Designing a nanobody against a bacterial DUF503 protein

The target is a bacterial DUF503 domain-containing protein, and the binder is a 114-residue nanobody.

Target sequence: MIIGVRTFDLYIPGCRSLKEKRFVVKSLRDKIRSRFNVSVAEVDHHDLWQRVKIAVVVVNTSADYTNGLLDKVLQIVESERRVNIIEIQTELL

Starting nanobody: QVQLVETGGGLVQPGGSLRLSCTASGFTISDYPNTWYRQAPGKQRELVAVIQRKGDRTNYTDSVRGRFTISRDNTKNMVYLQMNSLKPEDTAVYYCNVILLGSWGQGTQVTVSS

In silico complex, binder last:
């Protein structure tokens, strides 16, 4: 059993409210979940308008498949022009 | 040895300019997003600027947008922060950061005073 976790610390320039941040985060989460069978959660910076840390979690039997999936998620986050990646961390459990 | 060293700080008058440099050794700086932070006395450390891994996108906090420019020289393994139109509120210790290190260096002091 392989559990893949990738966290993204994100900066959202121009965001002026928690409501606006939730819209951006929901859009990004929906885009990821529409393509992959993963769990996505906001895990830090809950009180900041322009910061969010999200975690993407997947369970699988193959490390190669898990890493490939998390790399495709990274490409989605990198292409989201409303956010900027400050930090990426990855763990395989 | 993995290191980041910030240089280029100093004392300037309001409206002046400084260029900060961040020299990376022991790793390739373009494999990571690169970030400048600052911390004024008695304040929390705050984001200033970020450049993405591919160098194709940069961004800034609102208080410095249009005045500061982050850039990277991959051949020298260096990140820069060009600071123009400096204001007294820009006074802080400036840090470059690459998430790989997990810790902060000594930083470089920038003081803007009339």
């Amino acid at each position: 059993m392989i559990i893949g976790v990738r966290t993204f610390d994100l900066y959202i320039p121009g965001c002026r409210s928690l409501k606006e941040k939730r819209f951006v985060v929901k859009s990004l989460r929906d885009k990821i979940r529409s393509r992959f069978n993963v769990s996505v959660a906001e895990v830090d910076h809950h009180d900041l308008w322009q910061r969010v840390k999200i975690a993407v979690v997947v369970v699988n039997t193959s490390a190669d498949y898990t890493n490939g999936l998390l790399d495709k998620v990274l490409q989605i986050v990198e292409s989201e022009r409303r956010v900027n990646i400050i930090e990426i961390q990855t763990e395989l459990l | 040895q993995v290191q980041l060293v910030e240089t280029g700080g100093g004392l300037v008058q309001p409206g002046g300019s400084l260029r900060l440099s961040c020299t990376a050794s022991g790793f390739t700086i373009s494999d990571y997003p690169n970030t400048w932070y600052r911390q004024a006395p008695g304040k929390q450390r705050e984001l200033v600027a970020v450049i993405q891994r591919k160098g194709d996108r940069t961004n800034y906090t609102d208080s410095v947008r249009g005045r500061f420019t982050i850039s990277r020289d991959n051949t020298k393994n260096m990140v820069y922060l060009q600071m123009n139109s400096l204001k007294p509120e820009d006074t802080a210790v400036y840090y470059c950061n690459v998430i790989l290190l997990g810790s902060w260096g000594q930083g470089t002091q920038v003081t803007v005073s009339s």

The site centers on a target strand running from Asn84 to Ile88, flanked by Tyr11 and Pro13 and by a helix bearing Leu74 and Glu78. Numbering is sequential along each chain, not by an antibody scheme. All structures and binding effects here are computed, not measured. Each variant makes substitutions in the best nanobody so far, called the reference.

1. Problem: In the starting nanobody, Pro33 in CDR1 rests against target Ile85 and Ile86, and Ile99 in CDR3 against target Glu87. Which is predicted to bind more tightly, the P33N, I99V variant or the reference? Solution: Neither; they look equivalent, so the reference stays. Asn33 hydrogen-bonds to the target's Ile85 backbone and Val99 lies along the strand, but binder Gln52 and Arg57 lose backbone bonds. Gains and losses may cancel.

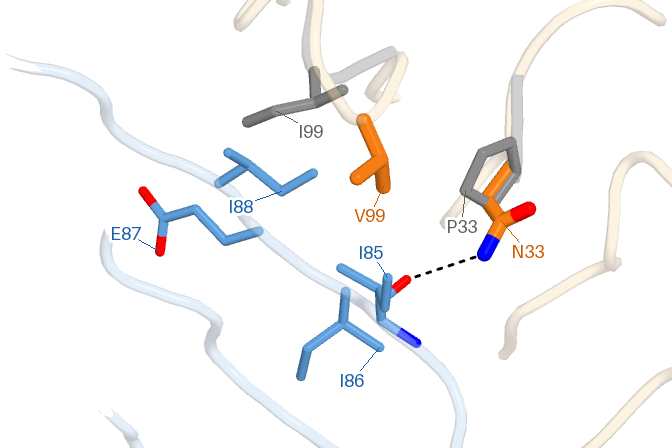
P33N and I99V near target Ile85 to Ile88, with the old binder laid onto the new pose, old side chains gray, new ones orange and target residues blue. In every panel, a dashed line is a polar contact in that particular model; the description keeps to bonds found in a majority of the models.

2. Problem: Binder Thr35 grazes target Ile86, and Ile99 meets Glu87. In CDR2, Arg57 bonds to the target backbone at Glu78 and Val83, while Asn59 touches target Tyr11, Pro13 and Asn84. Do T35S, R57G, N59R and I99V reduce predicted binding? Solution: Yes, greatly. No reliable complex emerges. Glycine cannot replace arginine's side-chain bonds, and Arg59 may crowd its neighbors.

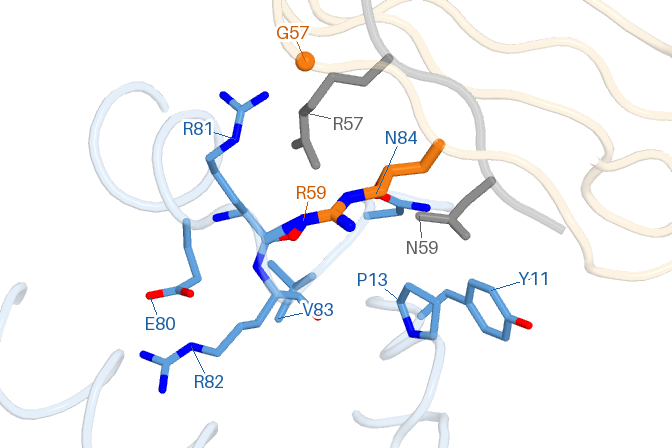
N59R and R57G near target Tyr11, Pro13, Val83 and Asn84.

3. Problem: P33F enlarges the residue against target Ile85 and Ile86, while I99S shrinks the one against Glu87. Would I regret ordering them? Solution: Not really; predicted binding is about unchanged, and the reference stays. Phe33 reaches target Leu74, Glu78, Ile85 and Ile88, but Ser99 only brushes the strand. Framework contacts with target Tyr11 disappear, perhaps offsetting the ring's wider reach.

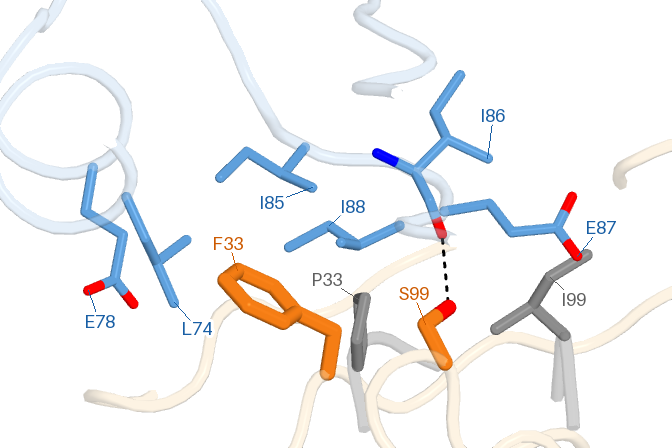
P33F and I99S near target Leu74, Glu78 and Ile85 to Ile88.

4. Problem: Binder Val50 in CDR2 touches target Asn84, and Ile99 touches target Glu87. Is the V50I, I99S variant a weaker or stronger partner? Solution: Stronger, the prediction suggests, and it becomes the reference. Ile50 meets target Tyr11 and Ile86, while Ser99 keeps the Glu87 contact and hydrogen-bonds to the target's Ile88 backbone. Extra nonpolar bulk and a well-placed hydroxyl could both contribute.

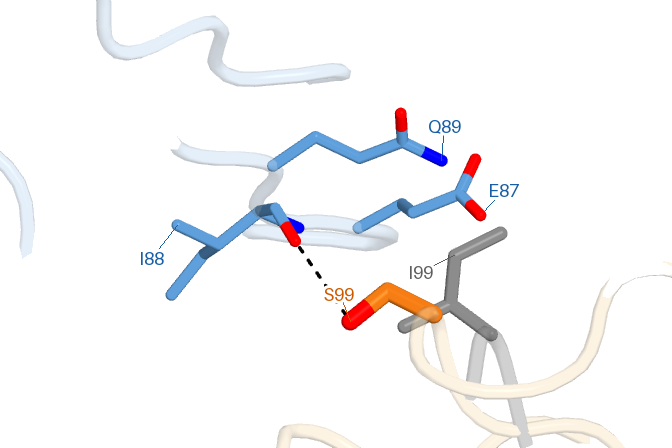
I99S near target Glu87, Ile88 and Gln89.

5. Problem: Binder Gln52, Arg57 and Ser99 all bond to the target backbone, and Arg53 forms a salt bridge with target Glu78. If the reference acquires Q52K, R53Y, R57S and S99G, which way should predicted binding move? Solution: Sharply downward. The nanobody has no dependable placement, plausibly because so much polar anchoring changes at once.

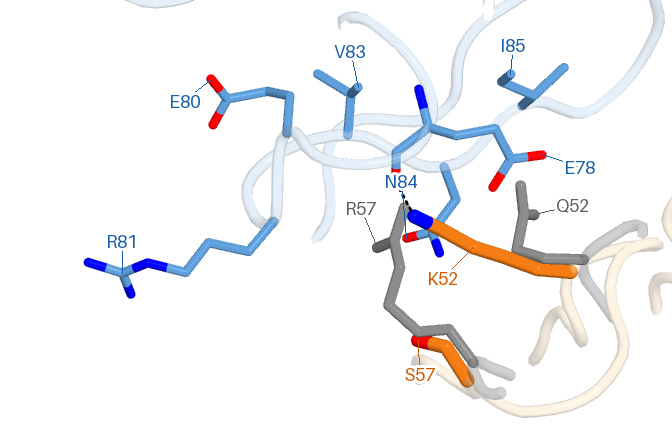
Q52K and R57S near target Glu78, Val83, Asn84 and Ile85.

6. Problem: Binder Pro33 now touches target Ile85, Ile86 and Ile88, while Gly102 in CDR3 has no lasting contact. Which is predicted to bind more tightly, the P33F, G102N variant or the reference? Solution: The reference. Phe33 gains target Glu78 but gives up Ile86, and Asn102 finds no partner. Binder Leu47, Gln52 and Asn59 lose packing against the strand, suggesting a less snug fit.

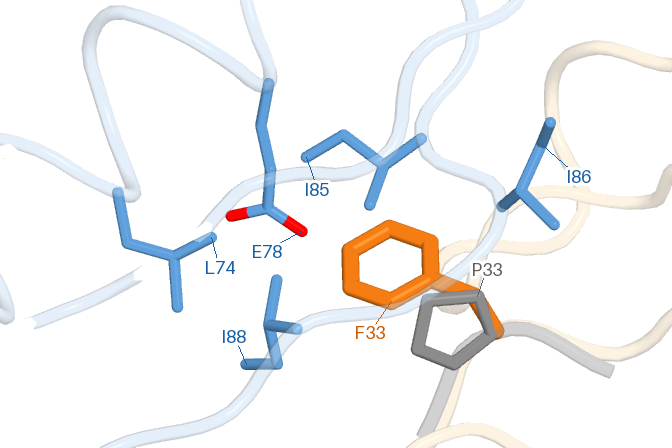
P33F near target Glu78, Ile85, Ile86 and Ile88.

7. Problem: Binder Pro33 sits on the target's strand isoleucines, while Arg53 touches target Leu74 and pairs with Glu78. Do P33I and R53Q reduce predicted binding? Solution: Yes, severely, leaving no convincing bound arrangement. Neutral glutamine cannot preserve the salt bridge, a likely cause, although branched Ile33 may also fit poorly.

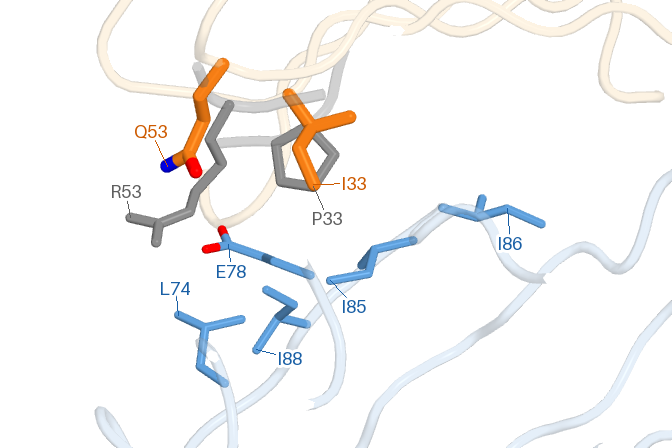
P33I and R53Q near target Leu74, Glu78 and Ile85.

8. Problem: Binder Pro33 and Thr35 lie against target Ile86, Arg53 pairs with target Glu78, and Asn59 meets target Pro13 and Asn84. Would I regret ordering P33W, T35Y, R53W and N59L? Solution: Probably; predicted binding gets far worse. The contacts cannot be assigned, but the large aromatics may overfill the interface just as the charge pair disappears.

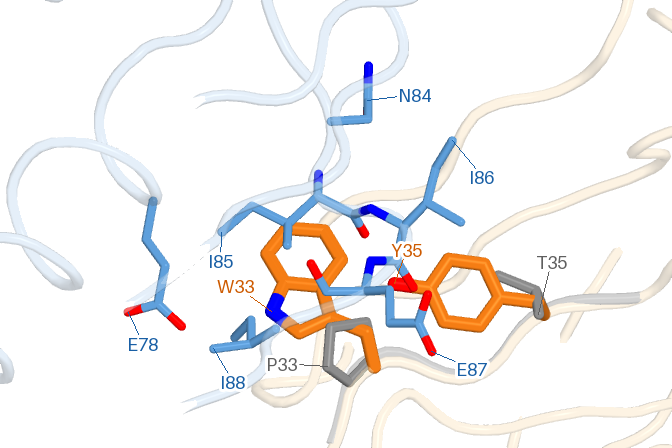
P33W and T35Y, laid onto the earlier design's pose, near target Glu78 and Asn84 to Ile88.

9. Problem: Binder Ser30, Tyr32 and Leu100 make no lasting target contact, while Pro33 covers the strand isoleucines. Is the S30I, Y32S, P33F, L100G variant a weaker or stronger partner? Solution: Stronger, as modelled, and it becomes the reference. Phe33 meets target Glu78 and Ile85, and the Gly100 backbone bonds to target Glu87. Binder Asn59 gains a bond to target Asn84, though Ser99 loses its bond to Ile88. Ile30 and Ser32 stay unengaged. Earlier variants with P33F brought no gain, so context probably matters, perhaps through glycine's flexibility.

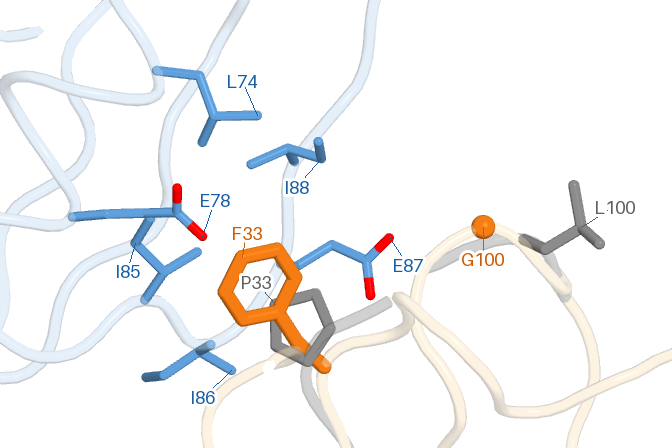
P33F and L100G near target Glu78, Ile85 and Glu87.

10. Problem: Binder Phe33 touches target Glu78 and Ile85, while Arg57, Asn59 and Gly100 bond to the target's backbone, Asn84 and Glu87, respectively. With F33G, R57K, N59Y and G100S, which way would binding move? Solution: Far downward, by prediction, with no settled complex. Removing the ring probably leaves a gap, and lysine keeps arginine's charge without its hydrogen-bonding geometry.

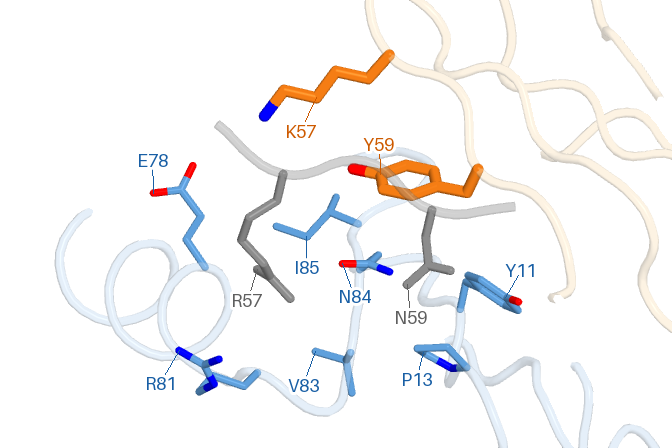
N59Y and R57K near target Tyr11, Pro13, Arg81 and Asn84.

11. Problem: Binder Phe33 meets target Glu78 and Ile85, Ile50 and Asn59 meet target Tyr11 and Asn84, and Gly100 bonds to target Glu87. Which is predicted to bind more tightly, the F33Y, I50L, N59D, G100A variant or the reference? Solution: The reference. Tyr33 adds a hydrogen bond to target Glu78, and Leu50 and Asp59 keep similar partners. However, Ala100 disengages and binder Arg57 and Asn97 lose bonds to target Glu78 and Glu87, which may outweigh the gains.

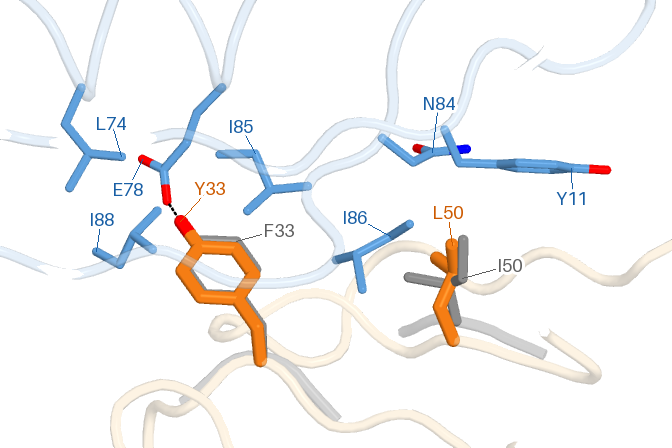
F33Y and I50L near target Tyr11, Glu78, Asn84 and Ile85.

12. Problem: Binder Thr35 touches target Ile86, Ile50 touches target Tyr11 and Asn84, Arg57 bonds to the target backbone, and Ser99 skims the strand. Do T35N, I50L, R57L and S99E reduce predicted binding? Solution: Yes. Asn35 bonds to the target's Ile86 backbone and Leu50 keeps its partners, but Leu57 and Glu99 make only glancing contact. Losing arginine's bonds may be costly, as may putting an acid beside target Glu87.

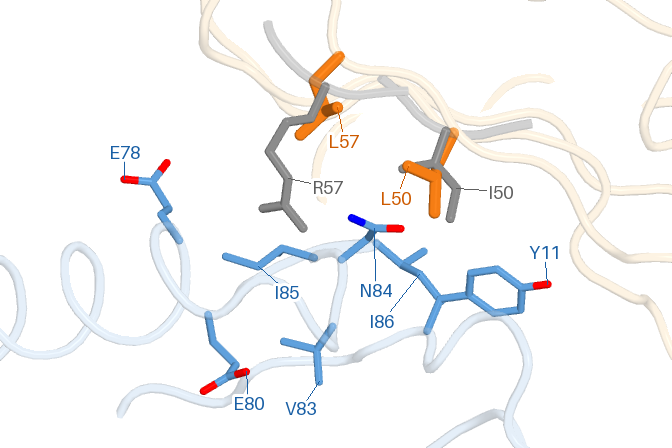
I50L and R57L near target Tyr11, Glu78, Val83 and Asn84.

13. Problem: Binder Phe33 and Gln52 engage target Ile85, while Ser99 brushes target Glu87 and Gly100 bonds to it. Would I regret ordering F33G, Q52T, S99A and G100L? Solution: Probably; predicted binding falls steeply, and no trustworthy placement remains. Threonine may be too short for glutamine's backbone bond, compounding the loss of the ring and of CDR3 flexibility.

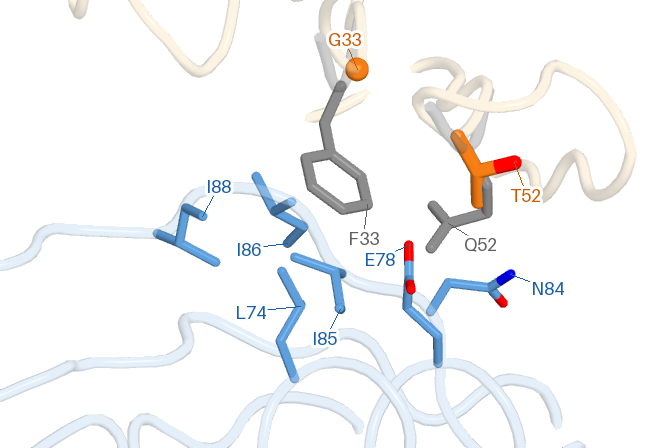
F33G and Q52T, laid onto the earlier design's pose, near target Glu78, Asn84 and Ile85.

14. Problem: Binder Asn34 in CDR1 and Lys54, Gly55 and Asp56 in CDR2 have no persistent target contacts. Is the N34M, K54G, G55D, D56G variant a weaker or stronger partner? Solution: Stronger, by prediction, and it becomes the reference. The new residues are also unengaged, so their contacts do not explain it. Elsewhere, binder Phe33, Thr61 and Asp62 gain contacts with target Ile88, Tyr11 and Gln50, respectively, while Arg53 loses packing but keeps its salt bridge. Altered loop shape may reseat the nanobody.

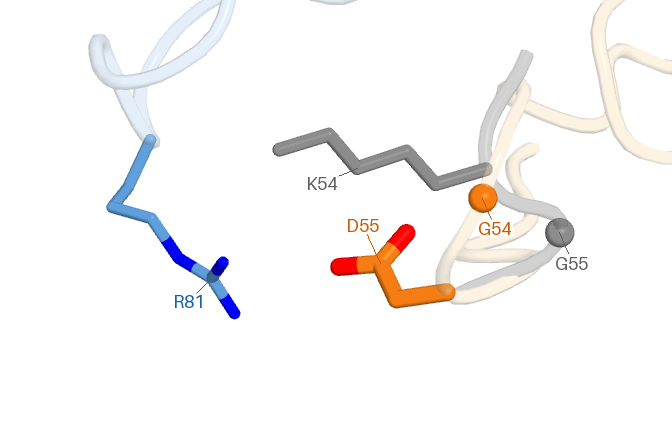
G55D and K54G with target Arg81.

15. Problem: Binder Ile50 and Asn59 meet target Tyr11 and Asn84, while Arg53 and Gly100 engage target Glu78 and Glu87, respectively. If the reference acquires I50V, R53L, N59S and G100K, where does predicted binding go? Solution: A long way down, with no credible complex. Leucine cannot form the salt bridge, and the smaller Val50 and Ser59 probably loosen the packing.

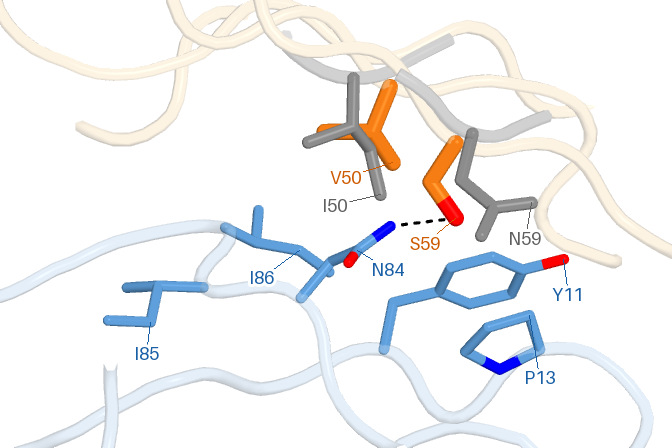
N59S and I50V near target Tyr11, Pro13 and Asn84.

16. Problem: Binder Arg53 pairs with target Glu78, and Arg57 bonds to the target's Val83 backbone, close to its positively charged Arg81. Which is predicted to bind more tightly, the R53P, R57G variant or the reference? Solution: The reference, by far. The variant finds no clear placement. Any relief of charge repulsion seems outweighed by the lost anchors, and proline may distort CDR2.

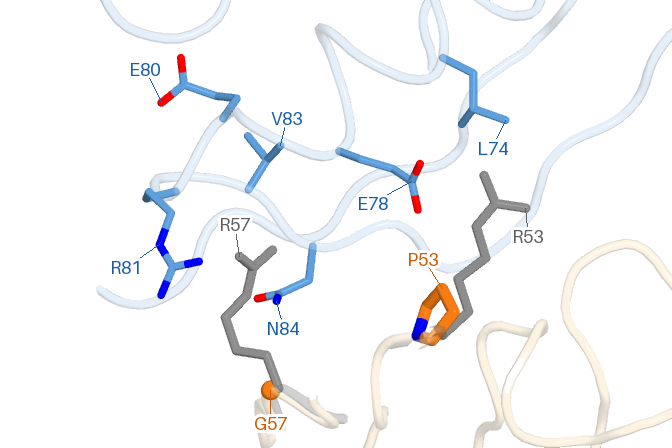
R57G and R53P, laid onto the earlier design's pose, near target Glu78, Arg81 and Val83.

17. Problem: Binder Ser99 touches target Glu87 and again bonds to the Ile88 backbone, while binder Leu101 has no regular partner. Do S99Y and L101V reduce predicted binding? Solution: Yes, greatly. Tyr99 spreads over target Glu87, Ile88 and Gln89, and Val101 remains unengaged. The serine's hydrogen bond vanishes, as does that of binder Gly100, suggesting that bulk here displaces CDR3.

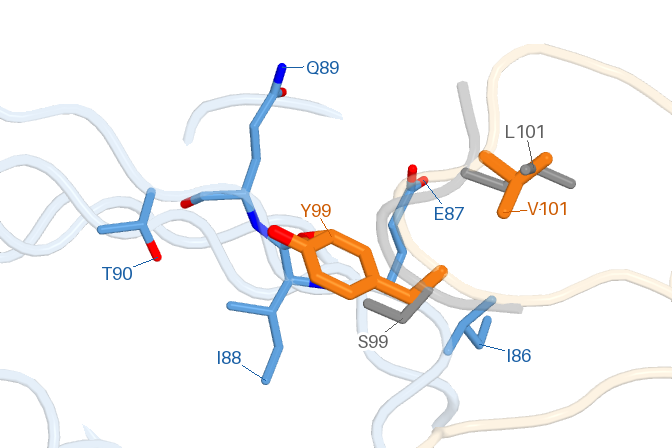
S99Y and L101V near target Glu87, Ile88 and Gln89.

18. Problem: Binder Phe33 covers target Glu78, Ile85 and Ile88, Arg53 pairs with that glutamate, and Thr35 and Val98 graze the strand. Would I regret ordering F33G, T35P, R53S and V98A? Solution: Probably; expected binding is much worse, with no well-defined complex. Both ring and salt bridge are removed, and proline may disturb the nanobody's fold.

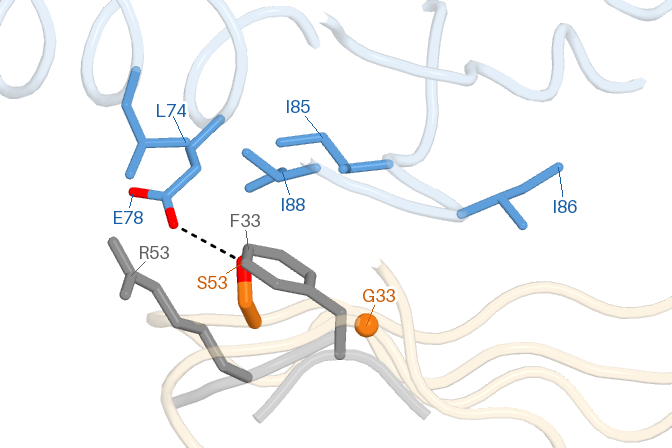
F33G and R53S near target Leu74, Glu78, Ile85 and Ile88.

19. Problem: Binder Thr35 lightly contacts target Ile86, and Arg53 pairs with target Glu78. Is the T35K, R53N variant a weaker or stronger partner? Solution: Much weaker, as modelled, and its placement is uncertain. Asparagine lacks arginine's reach and charge, while lysine may sit badly beside the nonpolar isoleucine.

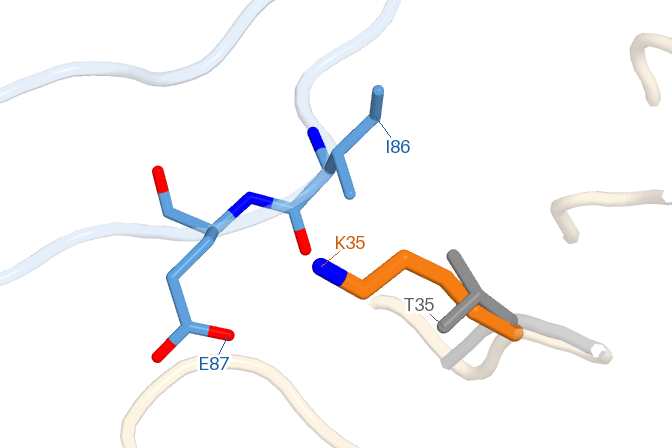
T35K, laid onto the earlier design's pose, near target Ile86 and Glu87.

The best design overall is variant 14, predicted to bind far better than the start. It carries V50I and I99S from variant 4; S30I, Y32S, P33F and L100G from variant 9; and its own N34M, K54G, G55D and D56G.

Final nanobody: QVQLVETGGGLVQPGGSLRLSCTASGFTIIDSFMTWYRQAPGKQRELVAIIQRGDGRTNYTDSVRGRFTISRDNTKNMVYLQMNSLKPEDTAVYYCNVSGLGSWGQGTQVTVSS

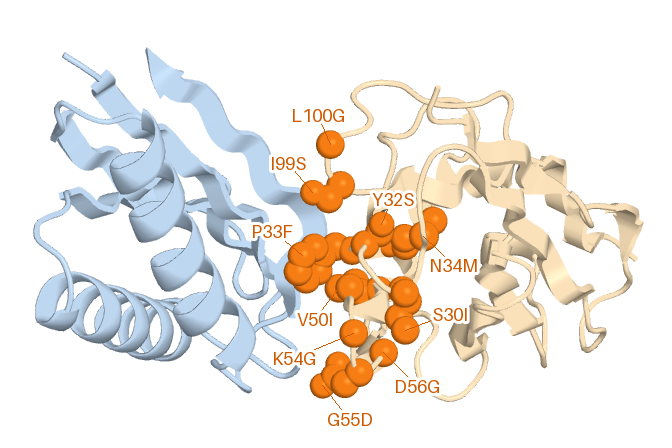
The whole final complex, with the target pale blue, the binder pale orange and side chains that differ from the start as orange spheres.

The predictions favor a binder that hydrogen-bonds to the target's exposed backbone: Gln52 to target Ile85, Arg57 to target Val83, and a small, polar Ser99 to target Ile88. They also favor Asn59 bonding to target Asn84, Gly100 offering its backbone to target Glu87, and a long, positive Arg53 opposite target Glu78. Every variant replacing Arg53 fares far worse, although each carries other substitutions too.

Around these anchors, the favored packing comes from an aromatic Phe33 between the target's helix and strand, in the right loop context, and from nonpolar Ile50 and nearby framework residues against target Tyr11. Loop positions without direct contacts are also worth varying. Since no substitution is tested alone, the cautions are inferences: avoid removing either CDR2 arginine, stripping position 33 to glycine, or crowding positions 35, 99 and 100 with bulky or charged side chains.